The target was a glutaredoxin family protein from Actinomycetes.

Target sequence: MPAALPRIVLVGKPGCHLCEAARATVARVAADTGEEWVEHSILDDQQLHERYWERIPVLLVDGVQVDYWHVDEQRMRAALARGRRL

Starting nanobody, numbered sequentially along the chain: QVQLQESGGGLVQAGDSLRLSCAASGRTSSINIMGWFRQAPGKEREFVAGIYVIIGITHYADFVKGRFTISRDNVKNTVYLQMNSLKPEDTAVYYCAALASYEEGGVLVLEVYWGQGTQVTVSS

This is the structural model for those sequences.
Amino acid sequence: MPAALPRIVLVGKPGCHLCEAARATVARVAADTGEEWVEHSILDDQQLHERYWERIPVLLVDGVQVDYWHVDEQRMRAALARGRRL
Amino acid sequence: QVQLQESGGGLVQAGDSLRLSCAASGRTSSINIMGWFRQAPGKEREFVAGIYVIIGITHYADFVKGRFTISRDNVKNTVYLQMNSLKPEDTAVYYCAALASYEEGGVLVLEVYWGQGTQVTVSS
């Protein structure tokens, strides 16, 4: 598998209760599926802040927004199950 | 649907710099991620660097160690790889890749596109 780029990106911020819940779901699903994930804070990037401040947490899989506010485990797993053509 | 063309490869000496370019054409608005991979003779293709198009976030393989920088020109739909402090072990064919999404019958489909590659050779 040549892809070492994380498929899962969570956009949020510290001290956000919804982000804490989303982070827990993302971490569990990533571990179950063997996928890597990264998190970015809107506090560290003005363009992310402008784009997402009303919607955090935002889950992206393969560069596509899957959920915001609440991460649904089933939708996340479905997004990860989509075929990647390599 | 998406075509990728790399350029900028060549023969250089250890310690030199090179800048690779990857121009995307076709349905470029469908591209979610662009990146660089490389493959040396007898080895598997490996990830070098990537950029998430909409959010602008970059990610690098550990072996890069700050020597390479990926960037993107949104107007030209072009991604660059600035390669500094080149070493002989960086010798490889460098491939541009894009991950794109489409809706097909109400279902989201993802496809990966590859360029033809550009040779980078670093002599000691």

All structures were modelled, and every effect on binding is a prediction rather than a measurement.

## Mutant 1: L110F

For L110F, the call was that predicted binding went up. In CDR3, Leu110 had rested against target Asp62 and Arg82. Phenylalanine kept both and also reached target Val64, Gly83 and Arg84, although binder Leu108 lost target Arg82. The broader aromatic surface probably covered this patch more fully. The mutant became the incumbent.

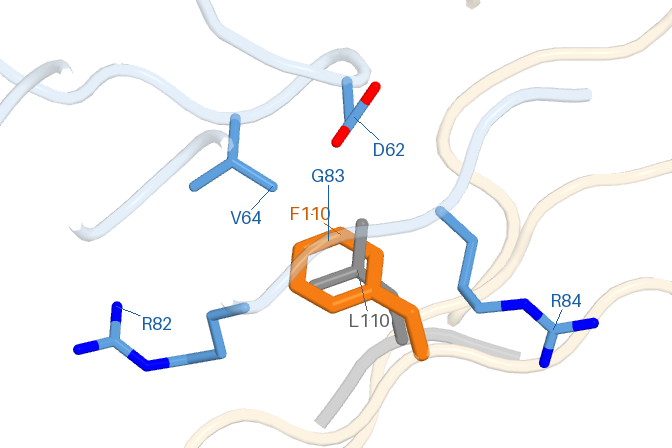
L110F, with the old side chain in gray, the new one in orange, and target Asp62, Val64, Arg82, Gly83 and Arg84 in blue. Here and below, any dashes link polar atoms that lie close in one sampled model; the text follows the consensus of the predictions, so the two can differ.

## Mutant 2: I55F and F110G

I55F and F110G were evaluated together, and the result was predicted to bind about as tightly as the incumbent. In CDR2, Phe55 kept target Tyr52 and Leu60 and added Val11, Leu48 and Val58. Binder Gly110 gave up the ring's packing and only grazed target Arg84. A gain at one site may have offset a loss at the other. Neither substitution was kept.

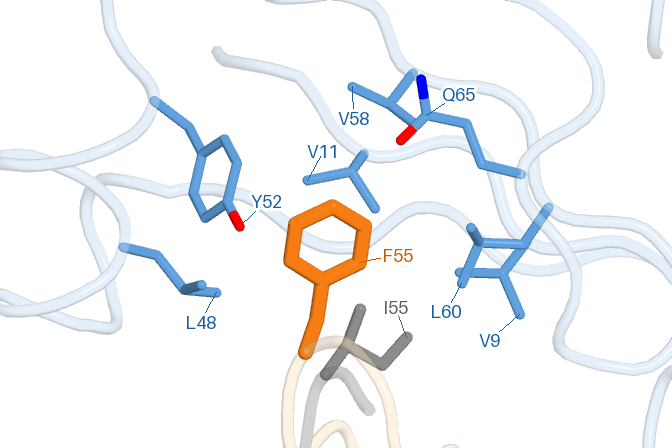
I55F among target Val11, Leu48, Tyr52, Val58 and Leu60.

## Mutant 3: I57S and L99D

The I57S, L99D mutant was expected to bind far less avidly than the incumbent. In CDR2, Ser57 retained target His40 but lost Leu48. In CDR3, Asp99 kept target Leu86 and formed a salt bridge with Arg85, but left Asp62 and Arg84. The new charge pair apparently could not compensate for removing hydrophobic side chains at both sites, and the incumbent stood.

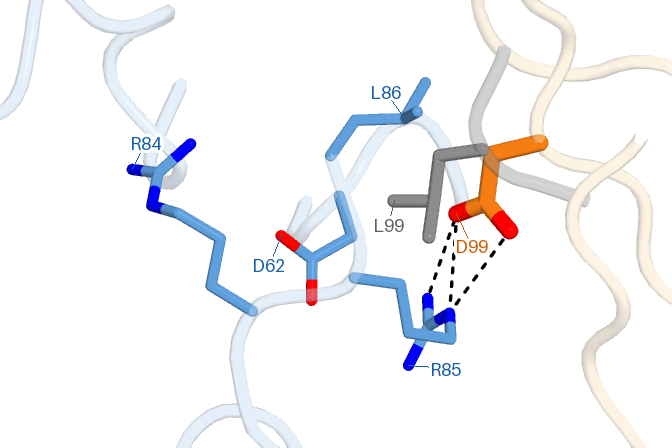
L99D beside target Asp62, Arg84, Arg85 and Leu86.

## Mutant 4: Y52F and L108G

With Y52F and L108G, computed affinity sank far below the incumbent's. In CDR2, Phe52 still met target Leu5 and Val9 and added Gly63, but lacked tyrosine's hydrogen bond to the backbone of target Pro6. In CDR3, Gly108 lost target Val64 and merely brushed Arg82. The missing hydroxyl, the missing leucine side chain or both could have been responsible. The pair was discarded.

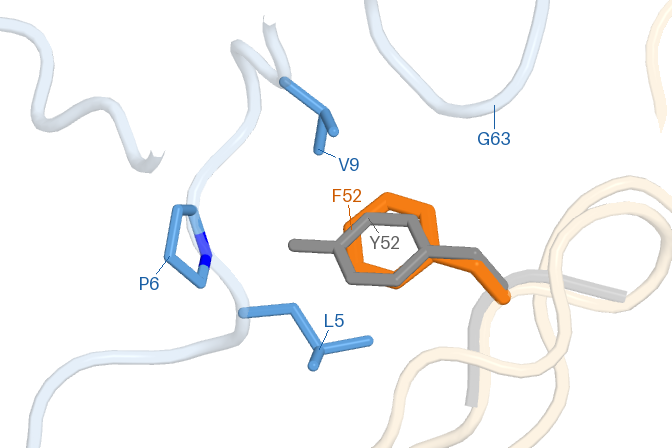
Y52F with target Leu5, Pro6, Val9 and Gly63.

## Mutant 5: N32Y and L99R

The prediction for N32Y with L99R was that binding fell sharply. In CDR1, Asn32 had hydrogen-bonded to the backbone of target Asp62 and touched Gly63, while binder Leu99 had lain against target Asp62, Arg84 and Leu86. The mutant could not be placed reliably on the target, so no new contacts were available to explain the decline. It was not retained.

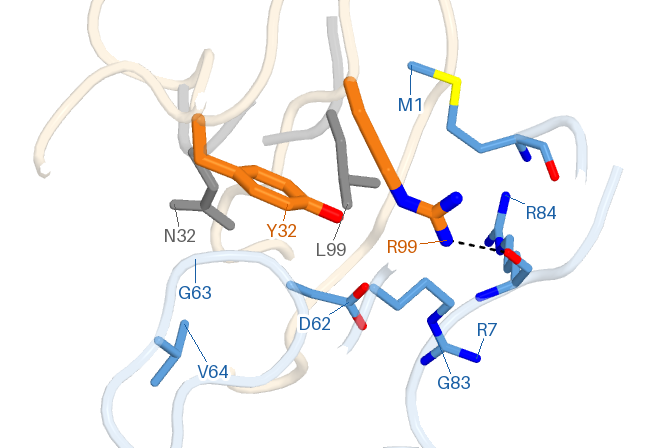
L99R and N32Y near target Asp62, Gly63, Val64 and Arg84.

## Mutant 6: I54V and L99R

Combining I54V with L99R gave a far looser predicted binder than the incumbent. In CDR2, Ile54 had made a backbone hydrogen bond to target Arg51, whereas Val54 only skimmed target Arg51 and Tyr52. Binder Arg99 gained a salt bridge to target Asp62 and hydrogen bonds to the Asp62 and Arg84 backbones. However, binder Asn32 lost its hydrogen bond and Phe110 lost target Arg84, suggesting that arginine may have competed with its neighbours. Both substitutions were dropped.

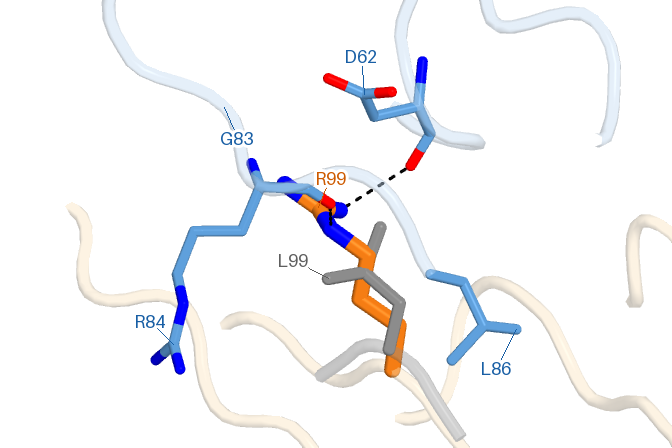
L99R with target Asp62, Gly83, Arg84 and Leu86.

## Mutant 7: I33Q and S101V

The I33Q, S101V mutant was predicted to bind about as well as the incumbent. In CDR1, Gln33 kept target Leu5 but lost Asp62, Gly63 and Leu86. In CDR3, Val101 remained as peripheral as serine had been. A new hydrogen bond from binder Asn32 to the backbone of target Gly63 may have helped balance the lost packing. The incumbent was unchanged.

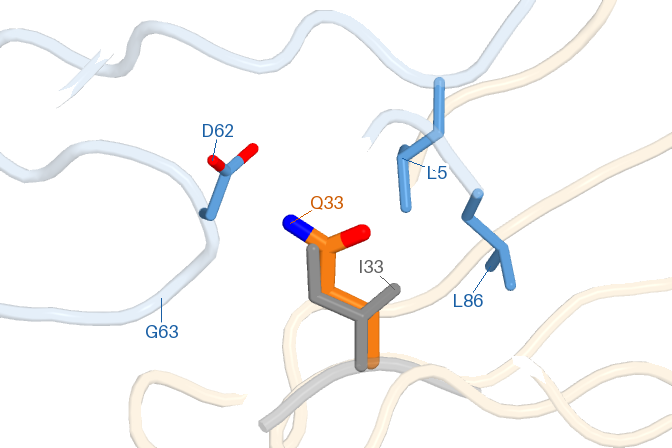
I33Q with target Leu5, Asp62, Gly63 and Leu86.

## Mutant 8: Y52Q and S101G

Modelled affinity for Y52Q with S101G dropped far below the incumbent's. Binder Gln52 made only glancing contacts, preserving neither the packing against target Leu5 and Val9 nor the hydrogen bond to Pro6. Binder Gly101 lost just a faint contact with target Val64. Removing the tyrosine was therefore the likelier cause, though it was not isolated. The mutant was set aside.

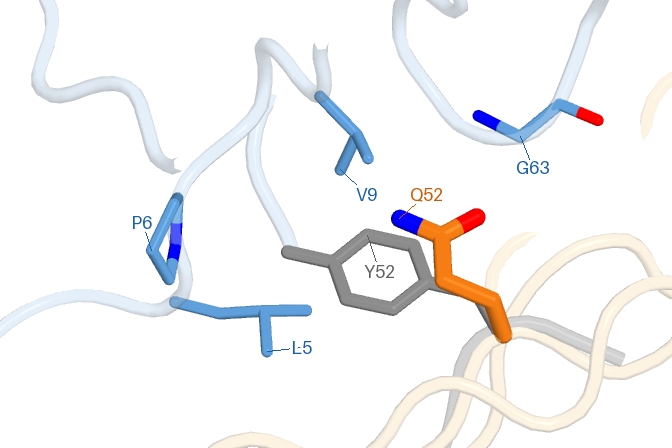
Y52Q beside target Leu5, Pro6, Val9 and Gly63.

## Mutant 9: V107R and V112N

For V107R with V112N, both in CDR3, predicted binding was up. Binder position 107 had no stable target contact before or after. Asn112 preserved valine's contacts with target Arg84 and Leu86 and added a hydrogen bond to the Arg85 backbone. An amide plausibly suited this stretch of the target's tail, although contacts also shifted elsewhere and neither substitution was tested alone. Both entered the incumbent.

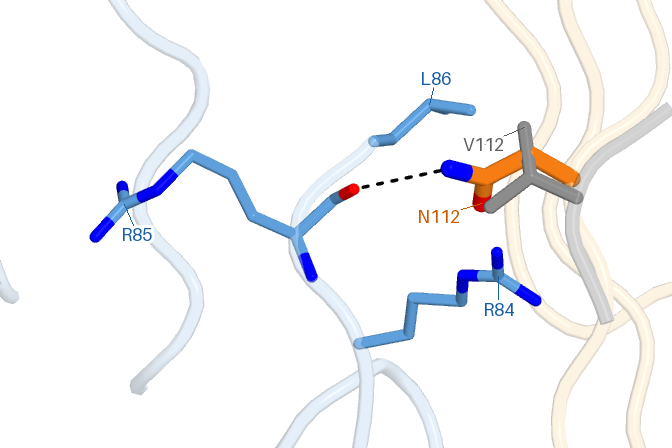
V112N alongside target Arg84, Arg85 and Leu86.

## Mutant 10: L99R

L99R was evaluated alone, and it yielded a looser predicted binder than the incumbent. Arginine retained leucine's contacts with target Asp62 and Leu86, adding a salt bridge to Asp62 and a hydrogen bond to the Arg84 backbone. Yet binder Asn32 lost its bond to target Asp62, Phe110 lost target Arg82, and Glu111 lost its salt bridge to target Arg84. The new interactions apparently cost more than they supplied, and Leu99 stayed.

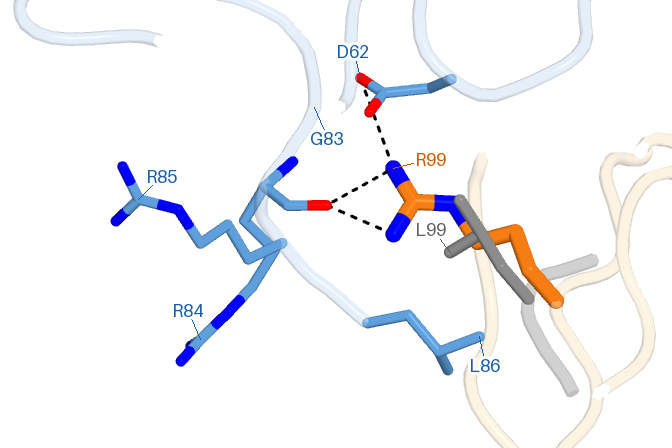
L99R among target Asp62, Gly83, Arg84, Arg85 and Leu86.

## Mutant 11: L99Y and F110Y

The L99Y, F110Y mutant was expected to bind much less avidly than the incumbent. Binder Tyr99 kept leucine's partners and hydrogen-bonded to the backbone of target Arg84. Binder Tyr110, however, held only target Arg82, losing Asp62, Val64, Gly83 and the bond to Arg84. The two bulky rings may have competed for the same region. Neither was carried forward.

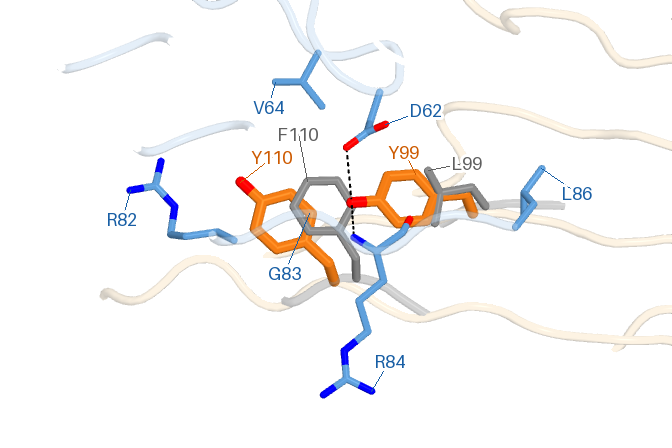
L99Y and F110Y with target Asp62, Val64, Arg82, Arg84 and Leu86.

## Mutant 12: Y52K and I54P

With Y52K and I54P, predicted affinity fell far beneath the incumbent's. No dependable bound arrangement emerged, so any explanation rested on the former contacts. Lysine probably substituted poorly for a ring lying against target Leu5 and Val9, and proline may have distorted the CDR2 backbone that had bonded to target Arg51. The incumbent remained.

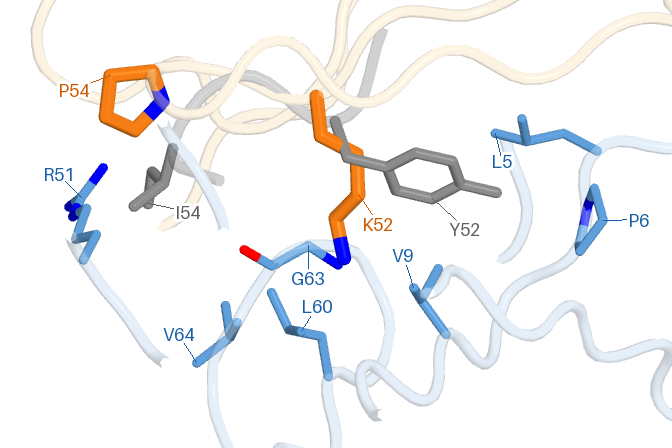
Y52K and I54P laid onto the earlier design's pose, with target Leu5, Pro6, Val9, Arg51 and Leu60.

## Mutant 13: Y52D and E111T

The call for Y52D with E111T was a large fall in predicted binding. The substitutions removed the binder tyrosine that engaged target Leu5, Pro6 and Val9, and the CDR3 glutamate that paired with target Arg84. A carboxylate was probably ill suited to the tyrosine's nonpolar surroundings, but the modelled complex was too uncertain to show new contacts. The pair was rejected.

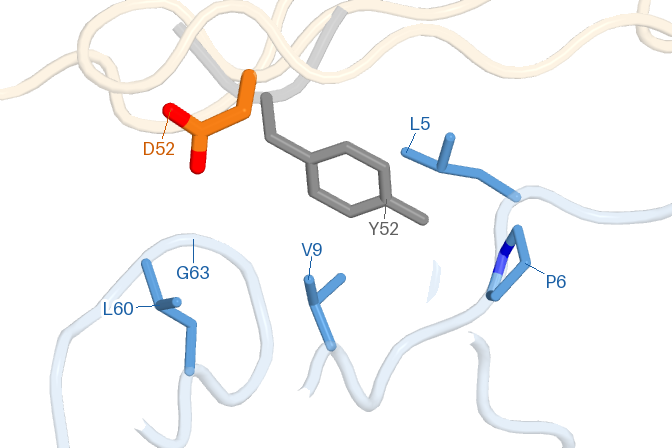
Y52D near target Leu5, Pro6, Val9, Leu60 and Gly63.

## Mutant 14: Y52D and L99Y

Pairing Y52D with L99Y produced a much looser computed binder than the incumbent. Binder Tyr52 again gave way to a short, charged residue, while a larger ring replaced the leucine adjoining target Asp62 and Leu86. The mutant's position on the target was unresolved, leaving the two effects inseparable. It was not adopted.

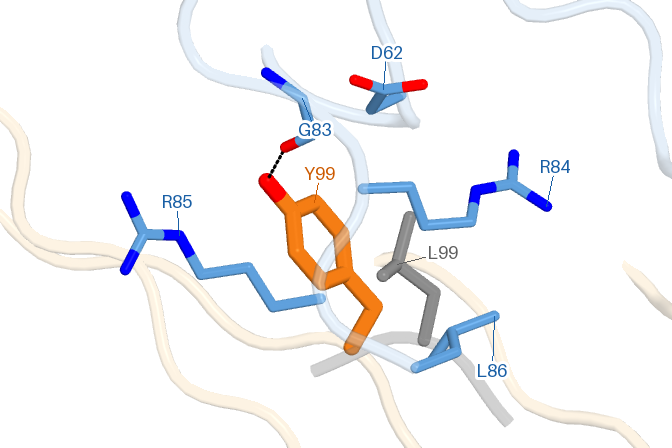
L99Y near target Asp62, Gly83, Arg84, Arg85 and Leu86.

## Mutant 15: F110Y

The F110Y mutant was predicted to bind less avidly than the incumbent. Binder Tyr110 kept target Val64, Arg82, Gly83 and the backbone hydrogen bond to Arg84, but lost Asp62. Farther away, the binder's framework lost contacts with target Pro2 and a backbone hydrogen bond with Ala3. The added hydroxyl may have been hard to accommodate, shifting how the binder sat. Phe110 was retained.

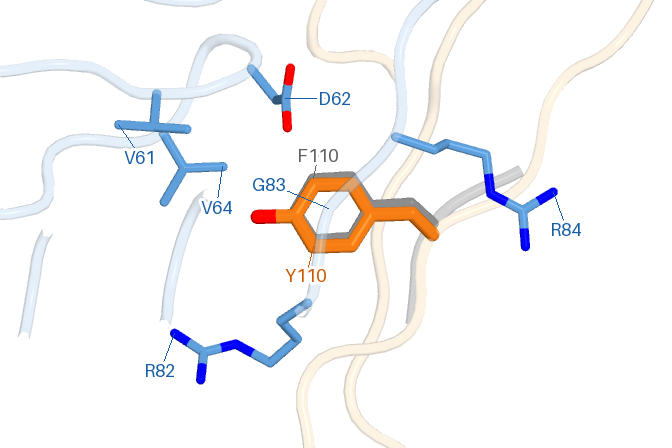
F110Y with target Asp62, Val64, Arg82, Gly83 and Arg84.

## Mutant 16: I54L and G56N

With I54L and G56N, both in CDR2, modelled affinity rose above the incumbent's. Binder Leu54 maintained the backbone hydrogen bond to target Arg51 and newly reached Leu60. Binder Asn56 lightly touched target Asp45 and Gln47, whereas glycine had made no lasting contact. Leucine's different branching may have improved the fit, although binder Ile55 lost target Val11 and Asn112 lost target Arg84. The gain belonged to the pair, and both were carried forward.

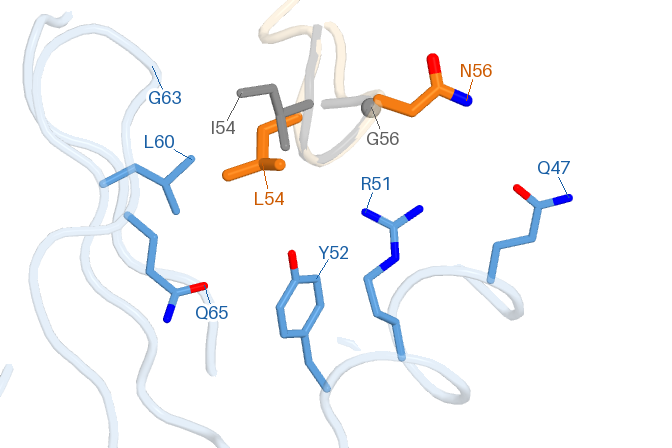
I54L and G56N with target Gln47, Arg51, Tyr52 and Leu60.

## Mutant 17: Y52I and N112W

For Y52I with N112W, predicted binding was steeply down. Binder Ile52 kept target Val9 but lost Leu5 and the hydrogen bond to Pro6. Binder Trp112 still met target Leu86 but no longer bonded to the Arg85 backbone. Hydrophobic contact apparently could not replace these polar anchors, and the incumbent stood.

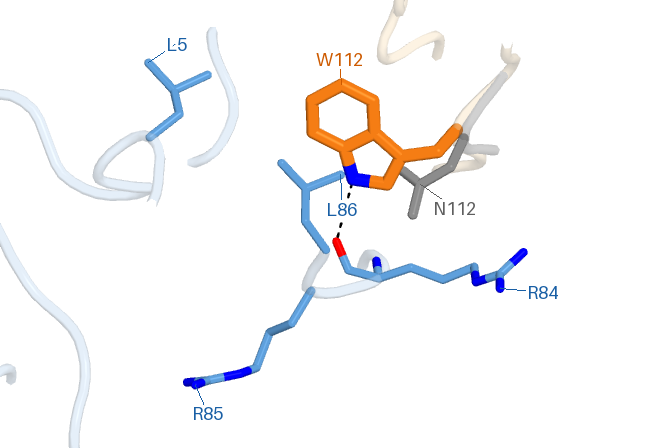
N112W with target Leu5, Arg84, Arg85 and Leu86.

## The final design

The best design was mutant 16, carrying I54L, G56N, V107R, L110F and V112N. It was predicted to bind far better than the starting nanobody, and its interface was modelled with confidence.

Final sequence: QVQLQESGGGLVQAGDSLRLSCAASGRTSSINIMGWFRQAPGKEREFVAGIYVLINITHYADFVKGRFTISRDNVKNTVYLQMNSLKPEDTAVYYCAALASYEEGGRLVFENYWGQGTQVTVSS

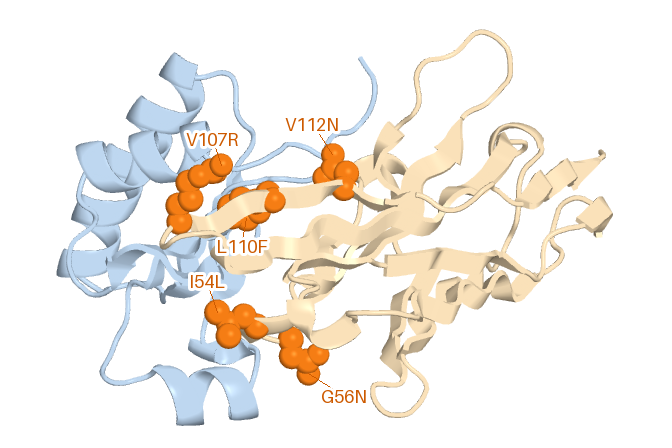
The whole final complex, with the target in pale blue, the binder in pale orange and the side chains that differ from the start as orange spheres.

## What the predictions favored

In CDR2, the predictions favored tyrosine at binder position 52, combining a ring against target Leu5 and Val9 with a hydrogen bond to the Pro6 backbone. Every mutant that replaced it fared far worse, though each carried a second substitution. Nearby, aliphatic side chains at binder positions 54, 55 and 57 covered target His40, Leu48, Tyr52 and Leu60. Binder Asn32 and Ile33 met target Asp62 and Gly63, while framework residues, notably Phe47, held the target's N-terminal segment.

In CDR3, phenylalanine at 110 was preferred to leucine or tyrosine, and glycine broke even when paired with I55F. The favored design also had leucine at 99, glutamate at 111 opposite target Arg84, and asparagine at 112 bonded to the backbone of target Arg85.

The predictions argued against charged or bulky aromatic residues at binder position 99, although only arginine was tested alone, and against giving up binder Tyr52. New salt bridges did not help when neighbouring contacts were lost. The favored substitutions kept the original residue's main contacts and added packing or a hydrogen bond.